# Editing a nanobody against a SnoaL-like protein

The target, a SnoaL-like domain-containing protein from a Verrucomicrobiota bacterium (possibly one domain of it): MNEDAALSMLLRNLKHDQVYAKRISLDCVTFDTEEKTNAYFQFALRENHTAKCGGDPDTSPIVDRYRVYRASGKIEWLNAVEDNWQPYNRSRIK

The starting nanobody (VHH): QVQLVESGGGLVQAGGSLRLSCAASGSSIIRYSLGWYRQAPGKQRELVAAIRILDDTTYADSVKGRFTLSRDNAKNTVYLQMNSLKPEDTAVYYCNVLNSPDYWGQGTQVTVSS

Backbone model:
């Protein structure tokens, strides 16, 4: 699958599972593509630091990272505390 | 980086309808939370309607029930359907990333005559 299809599939899962509904405001975030490999796309949800959104305008911190595998459509999530990639699971992304 | 171009404005009688388009290039609109803003002469720019990533939508109280956001991913475009237009809806309408820095397009003029 291509980049746009991979991102669409990720967003559909995040919407269905309500991953961010009670966690963060979506007014000040953007999805960015960090990496494209033969195997997967790596996406980051980043904070937009603007006058309205606040924060340091020279930074755009990462909220979460995901990988979507091109062939299988498998989704992985980076557990930043453990510094490892894990299968996407709504209950772990908190 | 995404470029956004507004279109679809015009002159319409009160009670009429218009559909505004926000066409994106350089990036997919699904990456962004987007908003329609408007600015009448001598007034501050105000948020009118927003469609967030994951498709959550909100509307200003002054337009609720009359304006509807939609998104067409195949055309990389967000639409603002404006019904039951009133003279107080007269403004330049802008599309932008929600809460963005001060980088605004030319906008599209909507003029509602009584």
């Amino acid at each position: 699958m291509n980049e746009d299809a991979a991102l669409s599939m990720l967003l559909r899962n995040l919407k269905h599972d309500q991953v961010y509904a009670k966690r963060i405001s979506l007014d000040c975030v953007t999805f960015d593509t960090e990496e494209k490999t033969n195997a997967y796309f790596q996406f980051a949800l980043r904070e937009n630091h603007t006058a309205k959104c606040g924060g340091d305008p020279d930074t755009s911190p990462i909220v979460d990272r995901y990988r979507v595998y091109r062939a299988s459509g498998k989704i992985e999530w980076l557990n930043a505390v453990e510094d490892n990639w894990q299968p996407y699971n709504r209950s772990r992304i908190k | 980086q995404v470029q956004l171009v507004e279109s679809g404005g015009g002159l319409v009688q009160a009670g009429g309808s218009l559909r505004l388009s926000c066409a994106a290039s350089g990036s997919s609109i699904i990456r962004y939370s987007l908003g329609w803003y408007r600015q009448a002469p001598g007034k501050q720019r105000e948020l009118v309607a927003a469609i967030r990533i994951l498709d959550d939508t909100t509307y200003a109280d002054s337009v609720k029930g009359r304006f509807t956001l939609s998104r067409d991913n195949a055309k990389n475009t967000v639409y603002l359907q404006m019904n039951s237009l009133k003279p107080e809806d007269t403004a330049v309408y802008y599309c932008n990333v929600l809460n963005s820095p001060d980088y605004w397009g030319q906008g599209t003029q909507v003029t509602v005559s009584s």

The site combined a helical face (Glu3 to Lys15), a strand (Val29 to Thr33) and two loops, around Asp27 and Thr50. The binder's CDR1 lay against the helix and strand, CDR2 covered a greasy patch around the target's Leu26, and CDR3 reached both loops. Residues are numbered sequentially along each chain, not by an antibody scheme.

Nothing here was measured: every structure and outcome is a prediction. Each step was compared with the parent sequence, meaning the best design up to that point.

## 1. Asn99His

Asn99His, in CDR3, was predicted to be beneficial and was carried forward. The asparagine had hydrogen-bonded to the backbone of the target's Asp27 and rested against Cys28, Lys52 and Cys53. Histidine gave up Cys28 but both packed and hydrogen-bonded with Asp27, keeping the other contacts, including a backbone bond to the target's Thr50. A ring with a hydrogen-bond donor probably suited this spot by offering surface and polarity together. The binder's Arg31 also gained a bond to the backbone of the target's Phe31.

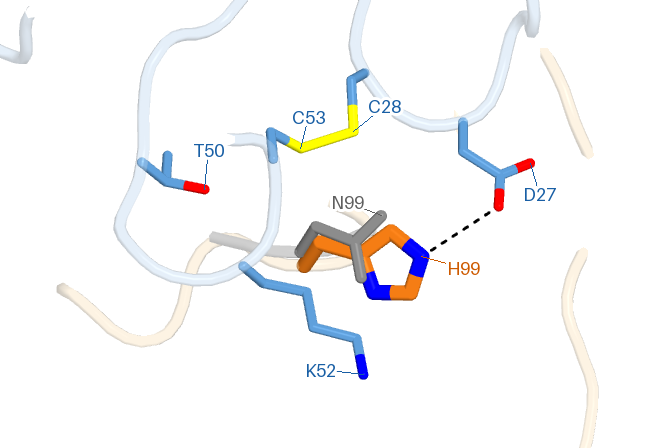
Asn99His beside the target's Asp27, Cys28, Thr50, Lys52 and Cys53, with the old side chain gray, the new one orange and target residues blue. These views use one predicted model apiece and draw its polar contacts as dashes; the text follows the consensus of the predictions, so the two can differ.

## 2. Arg31Gln + Leu54Lys

With Arg31Gln + Leu54Lys, the nanobody was far less likely to bind, by the model, and the parent sequence stayed. No reliable complex emerged. In CDR1, Arg31 had formed a salt bridge with the target's Glu3, lain against Leu7 and hydrogen-bonded to Phe31 and Thr33. In CDR2, Leu54 had nestled among the target's Leu11, Leu14, Lys15 and Leu26. Glutamine cannot form a salt bridge, and lysine brought charge to a greasy patch, so either could have been responsible.

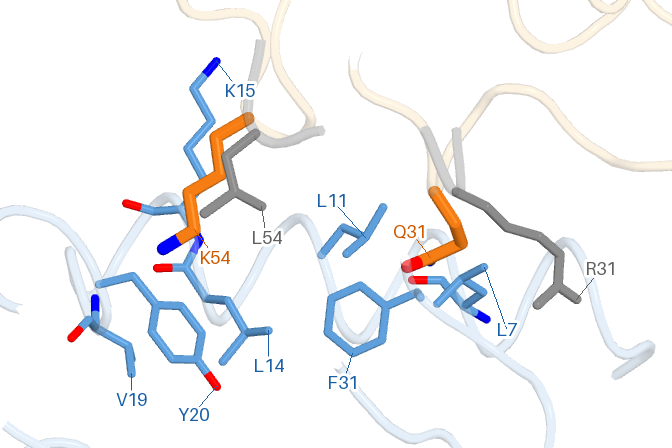
Arg31Gln + Leu54Lys overlaid on the earlier pose, near the target's Leu7, Leu11, Leu14, Lys15 and Phe31.

## 3. Ser28Asn + Arg31Asn

Ser28Asn + Arg31Asn, both in CDR1, gave a large predicted loss and were dropped. The model could not place this variant with confidence. Ser28 had only grazed the target's Asp4, so suspicion fell mainly on position 31, where a short, neutral asparagine was unlikely to span the target's Glu3 and Thr33.

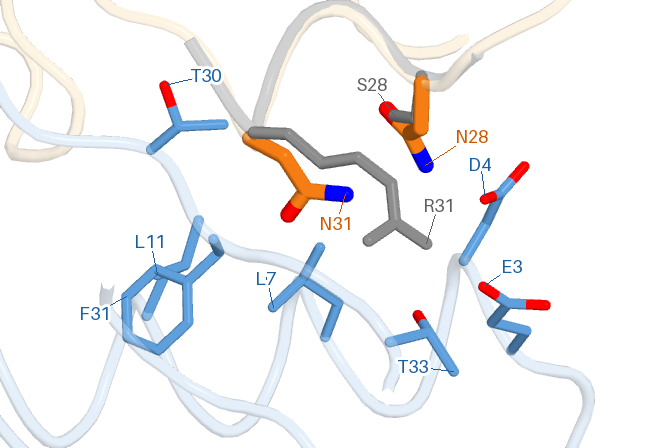
Ser28Asn + Arg31Asn overlaid on the earlier pose, near the target's Glu3, Asp4, Leu7, Phe31 and Thr33.

## 4. His99Trp + Pro101Glu

His99Trp + Pro101Glu, in CDR3, was expected to make a stronger binder and became the parent sequence. Tryptophan kept the histidine's contacts with the target's Asp27, Thr50, Lys52 and Cys53, using a larger ring that still carried a donor. Pro101 had held no consistent contact in the parent sequence, whereas glutamate packed against the target's Ala51 and hydrogen-bonded to its backbone. The broader ring, the new bond or both may have helped.

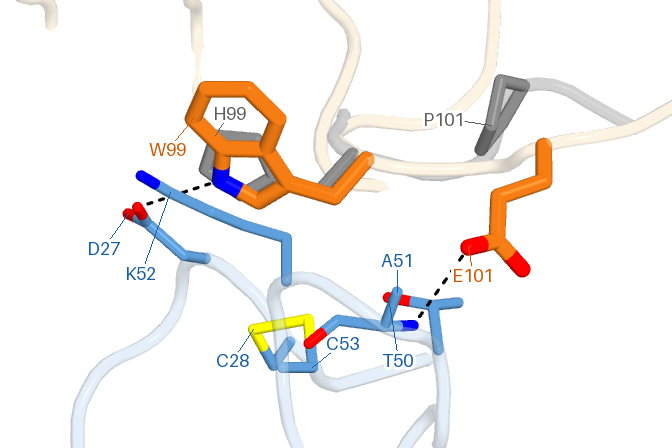
His99Trp + Pro101Glu beside the target's Asp27, Thr50, Ala51, Lys52 and Cys53.

## 5. Ile30Leu + Leu54Asp

Ile30Leu + Leu54Asp was predicted to be strongly deleterious and was not kept. In CDR1, Ile30 had covered the target's Leu7, Ser8 and Leu11, while leucine shifted to Asp4 and Leu7. Aspartate at 54 made a backbone bond to the target's Lys15 but left Leu11 and Leu14, as might be expected of a short, charged group. Farther off, the binder's Trp99 lost its hold on the target's Asp27 and Thr50. A new salt bridge from the binder's Asp56 to the target's Lys15 did not compensate.

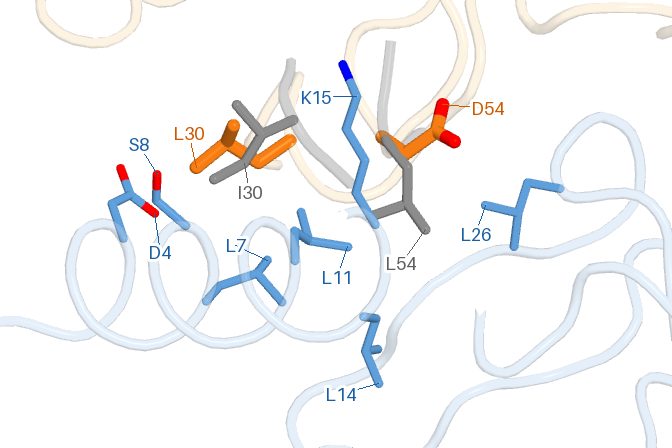
Ile30Leu + Leu54Asp beside the target's Asp4, Leu7, Leu11, Leu14, Lys15 and Leu26.

## 6. Arg31Tyr + Asp55Glu

Arg31Tyr + Asp55Glu left the nanobody much less likely to bind, by the model, and was discarded. No trustworthy arrangement was found. Asp55, in CDR2, had only brushed the target's Lys15, and glutamate preserved its charge. The likelier cause was tyrosine, which offered bulk but no positive charge for the target's Glu3. Still, the arginine was never replaced on its own.

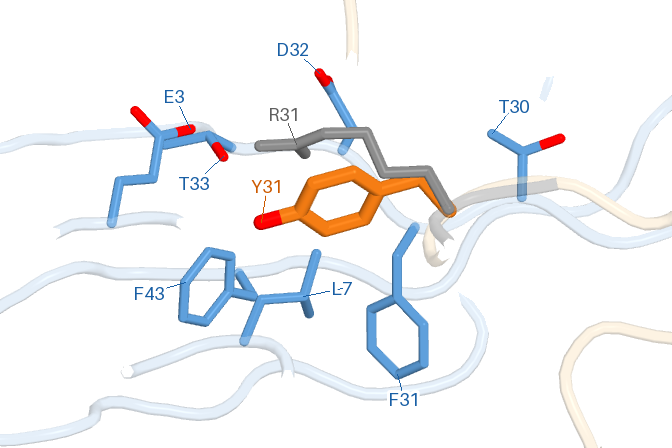
Arg31Tyr overlaid on the earlier pose, near the target's Glu3, Leu7, Phe31 and Thr33.

## 7. Arg52Ala + Leu54Pro

A large predicted loss followed Arg52Ala + Leu54Pro, in CDR2, so neither was kept. The binding mode became uncertain. The binder's Arg52 had lain on the target's Leu26 and paired with Asp27, which alanine has neither the length nor the charge to do. Proline removed the leucine's reach and constrained the backbone. This step could not separate the two effects.

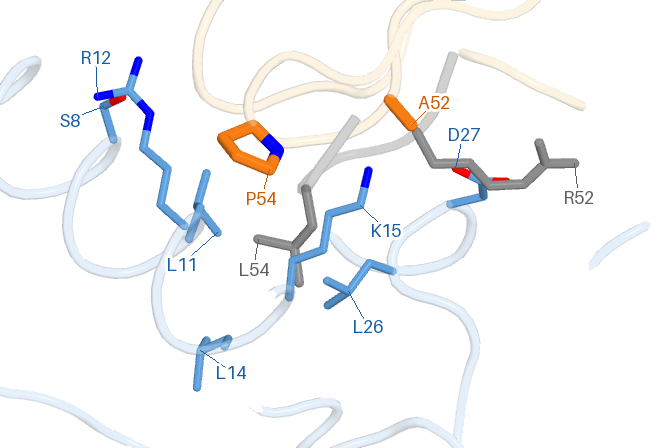
Arg52Ala + Leu54Pro near the target's Leu11, Leu14, Lys15, Leu26 and Asp27.

## 8. Leu98Asn

Leu98Asn, in CDR3, was expected to give a much weaker binder and was set aside. Leucine had rested on the target's Asp27, whereas asparagine made a backbone bond to Asn48 instead. CDR1 changed too: Ile30 traded the target's Ser8 and Leu11 for Asp4, and Arg31 lost its backbone pairing with the target's Phe31. This suggested that the leucine's nonpolar bulk helped seat the whole nanobody.

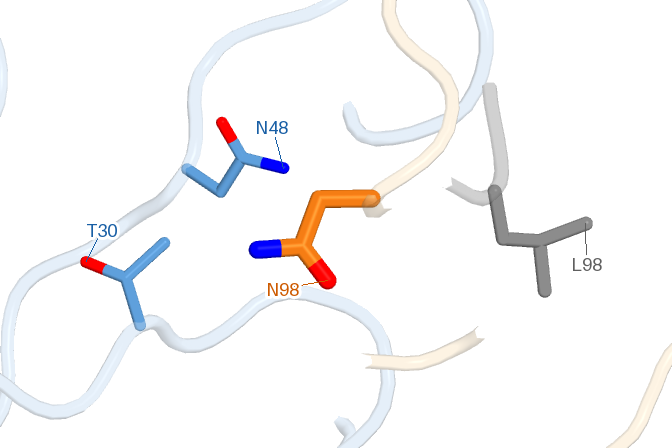
Leu98Asn, with the old binder overlaid on the new pose, near the target's Thr30 and Asn48.

## 9. Leu54Tyr

The single edit Leu54Tyr was predicted to be highly deleterious, and the parent sequence stood. Tyrosine touched the same target residues as leucine (Leu11, Leu14, Lys15 and Leu26) and added a backbone bond to Lys15. However, the binder's Tyr32 left the target's Thr30, and Trp99 lost both the target's Cys53 and its backbone bond to Thr50. The larger ring may have fitted only by displacing the other loops.

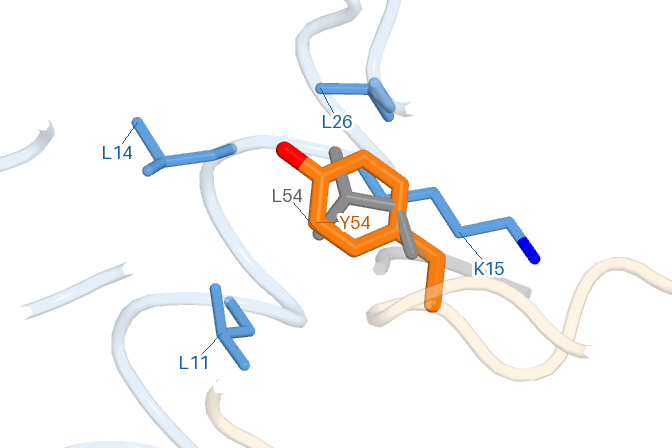
Leu54Tyr among the target's Leu11, Leu14, Lys15 and Leu26.

## 10. Trp99Asp + Glu101Val

Trp99Asp + Glu101Val produced a large predicted loss and went no further. The model settled on no dependable complex. Aspartate removed the ring that had lain on the target's Lys52 and Cys53, and would have put a negative charge beside Asp27. Valine's side chain could not hydrogen-bond to the target's Ala51. Either change may have loosened CDR3.

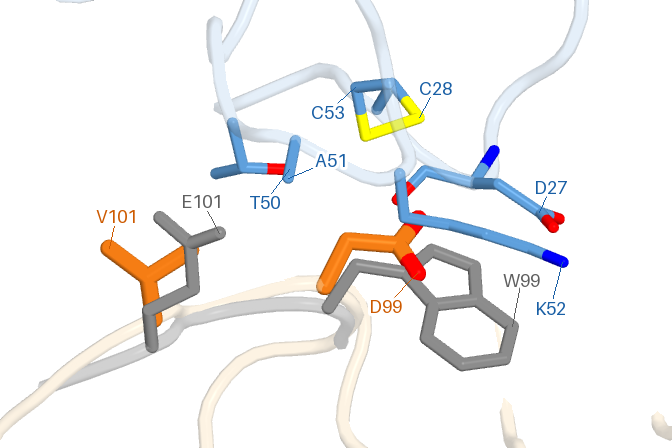
Trp99Asp + Glu101Val overlaid on the earlier pose, near the target's Asp27, Thr50, Ala51, Lys52 and Cys53.

## 11. Ile30Glu + Leu34Ile

Ile30Glu + Leu34Ile, in CDR1, made binding more likely, by the model, and both edits entered the parent sequence. Glutamate gave up the isoleucine's contact with the target's Leu7, but still packed on Ser8 and Leu11 and added a hydrogen bond to Ser8. Its carbon stem and polar tip plausibly matched this mixed stretch of helix. Position 34 had no lasting target contact before or after, though an indirect contribution could not be excluded.

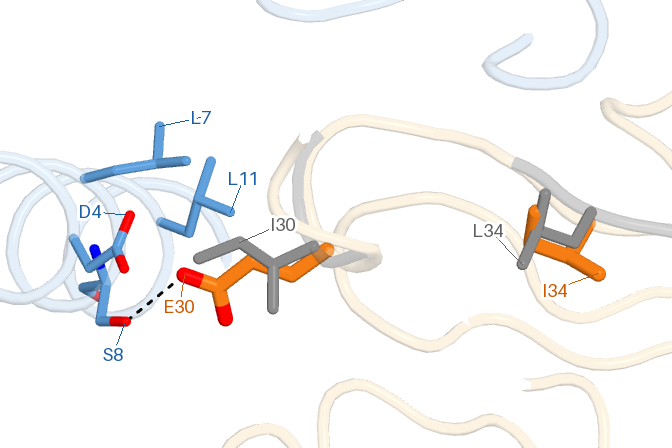
Ile30Glu + Leu34Ile, shown with the target's Asp4, Leu7, Ser8 and Leu11.

## 12. Leu54Ile + Ser100Arg

Leu54Ile + Ser100Arg was expected to bind far more weakly and was dropped. Isoleucine, which branches closer to the backbone, retained the target's Leu14, Lys15 and Leu26 but missed Leu11. In CDR3, Ser100 had skimmed the target's Thr50, and arginine found no stable partner. The binder's Glu101 also let go of the target's Ala51, and Arg31 lost a bond to the target's Phe31. With losses near both edits, neither could be singled out.

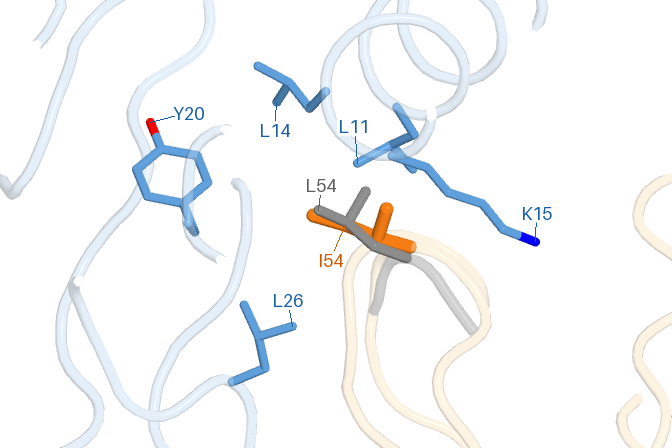
Leu54Ile among the target's Leu11, Leu14, Lys15, Tyr20 and Leu26.

## 13. Arg52Val + Leu54Met

Arg52Val + Leu54Met was predicted to be severely deleterious and was not adopted. Valine touched the target's Leu26 and Asp27 but could not keep the salt bridge. Methionine left the target's Lys15 and reached farther, to Tyr20, Phe31 and Leu45. Meanwhile the binder's Tyr32, Ser33 and Ile53 lost contacts with the target's Thr30, Leu26 and Val29, respectively. The extra hydrophobic contact apparently did not offset the missing charge pair and the disturbed neighbours.

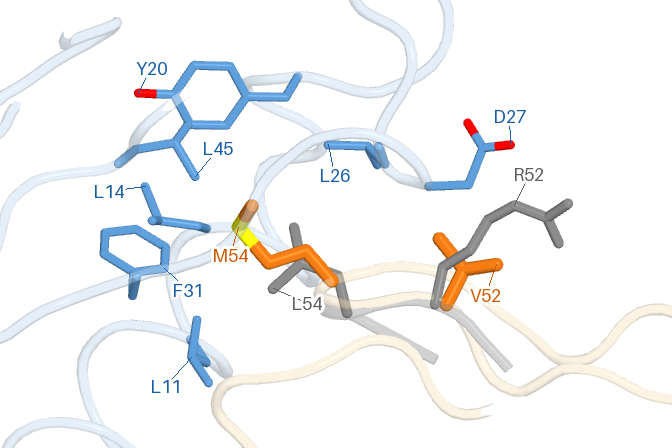
Arg52Val + Leu54Met beside the target's Leu11, Leu14, Tyr20, Leu26, Asp27, Phe31 and Leu45.

## 14. Leu54Pro

Leu54Pro alone gave a large predicted loss and was discarded. As in step 7, no convincing complex formed, this time with the binder's Arg52 intact. Proline was therefore sufficient for the loss, probably because it could not fill the space among the target's leucines or because it distorted CDR2.

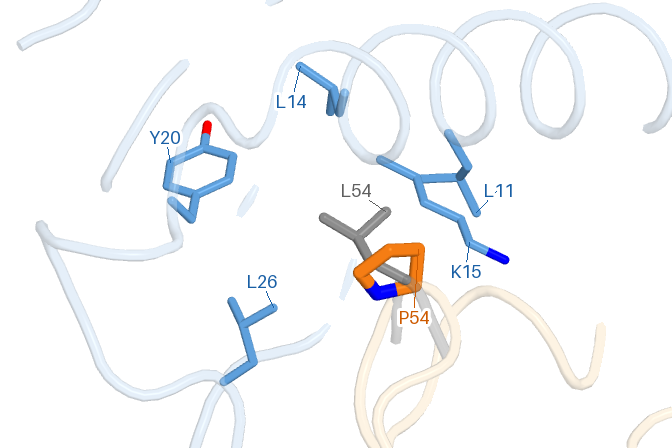
Leu54Pro overlaid on the earlier pose, near the target's Leu11, Leu14, Lys15 and Leu26.

## 15. Glu30Arg + Arg52Tyr

With Glu30Arg + Arg52Tyr, a much weaker binder was expected, and the parent sequence was retained. The model gave no secure placement. Arginine replaced the glutamate that had bonded to the target's Ser8 with a longer group of opposite charge, and tyrosine could not form the salt bridge to the target's Asp27. Their separate costs remained unknown.

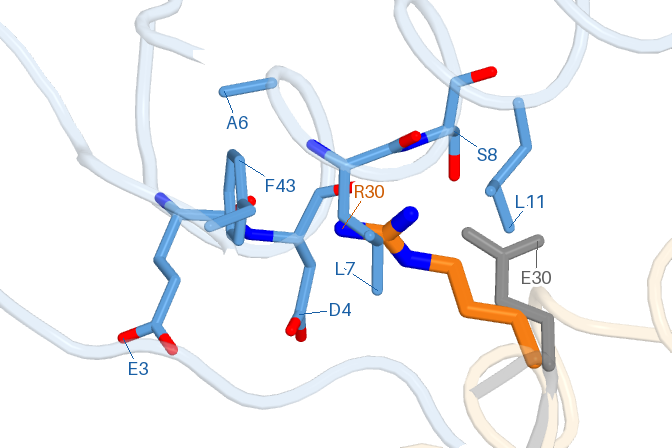
Glu30Arg overlaid on the earlier pose, near the target's Glu3, Asp4, Leu7, Ser8 and Leu11.

## 16. Tyr32Gly

Tyr32Gly, in CDR1, made binding far less likely, by the model, and was not kept. Tyrosine had lain on the target's Thr30, whereas glycine only just reached Val29. The binder's Arg31 stopped packing on the target's Phe31, Leu98 left the target's Asp27, and Asp55 lost a salt bridge to the target's Lys15, although a few new contacts formed. The ring probably both covered the strand and steadied CDR1.

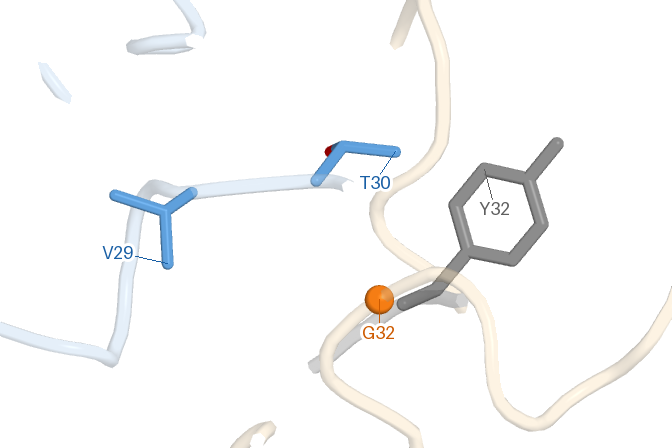
Tyr32Gly beside the target's Val29 and Thr30.

## The final design

The best design came from step 11: QVQLVESGGGLVQAGGSLRLSCAASGSSIERYSIGWYRQAPGKQRELVAAIRILDDTTYADSVKGRFTLSRDNAKNTVYLQMNSLKPEDTAVYYCNVLWSEDYWGQGTQVTVSS

It differed from the start by Ile30Glu + Leu34Ile + Asn99Trp + Pro101Glu. Its interface was modelled with confidence, and it was expected to be a much stronger binder than the starting nanobody.

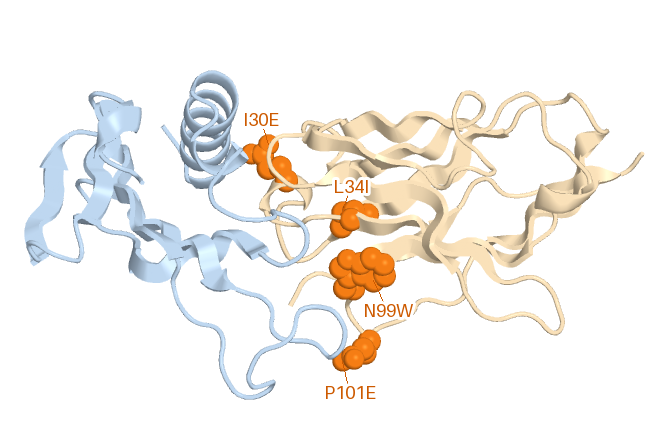
The final complex, with the target pale blue, the binder pale orange and the side chains that differ from the start as orange spheres.

## What this target wants

The predictions favored a hydrophobic centre, with the binder's Leu54 among the target's Leu11, Leu14 and Leu26, and Ile53 alongside. Around it they favored charge pairs from the binder's Arg31, Arg52 and Asp55 to the target's Glu3, Asp27 and Lys15, respectively. Every variant lacking either arginine fared much worse, though each carried a second edit. Single edits supported keeping the binder's Leu54, its aromatic Tyr32 over the target's Thr30, and its nonpolar Leu98 against the target's Asp27.

The predicted gains lay at the edges. Binder position 99 favored a ring able to donate a hydrogen bond to the target's Asp27. Glutamates at binder positions 30 and 101 bonded to the target's Ser8 and Ala51, although each arrived with another edit.

The predictions argued against proline or tyrosine at binder position 54, glycine at 32 and asparagine at 98. Less directly, they discouraged charge at 54, an acid at 99 and removal of either arginine. New local contacts were repeatedly accompanied by a predicted loss when the other loops gave up their hold.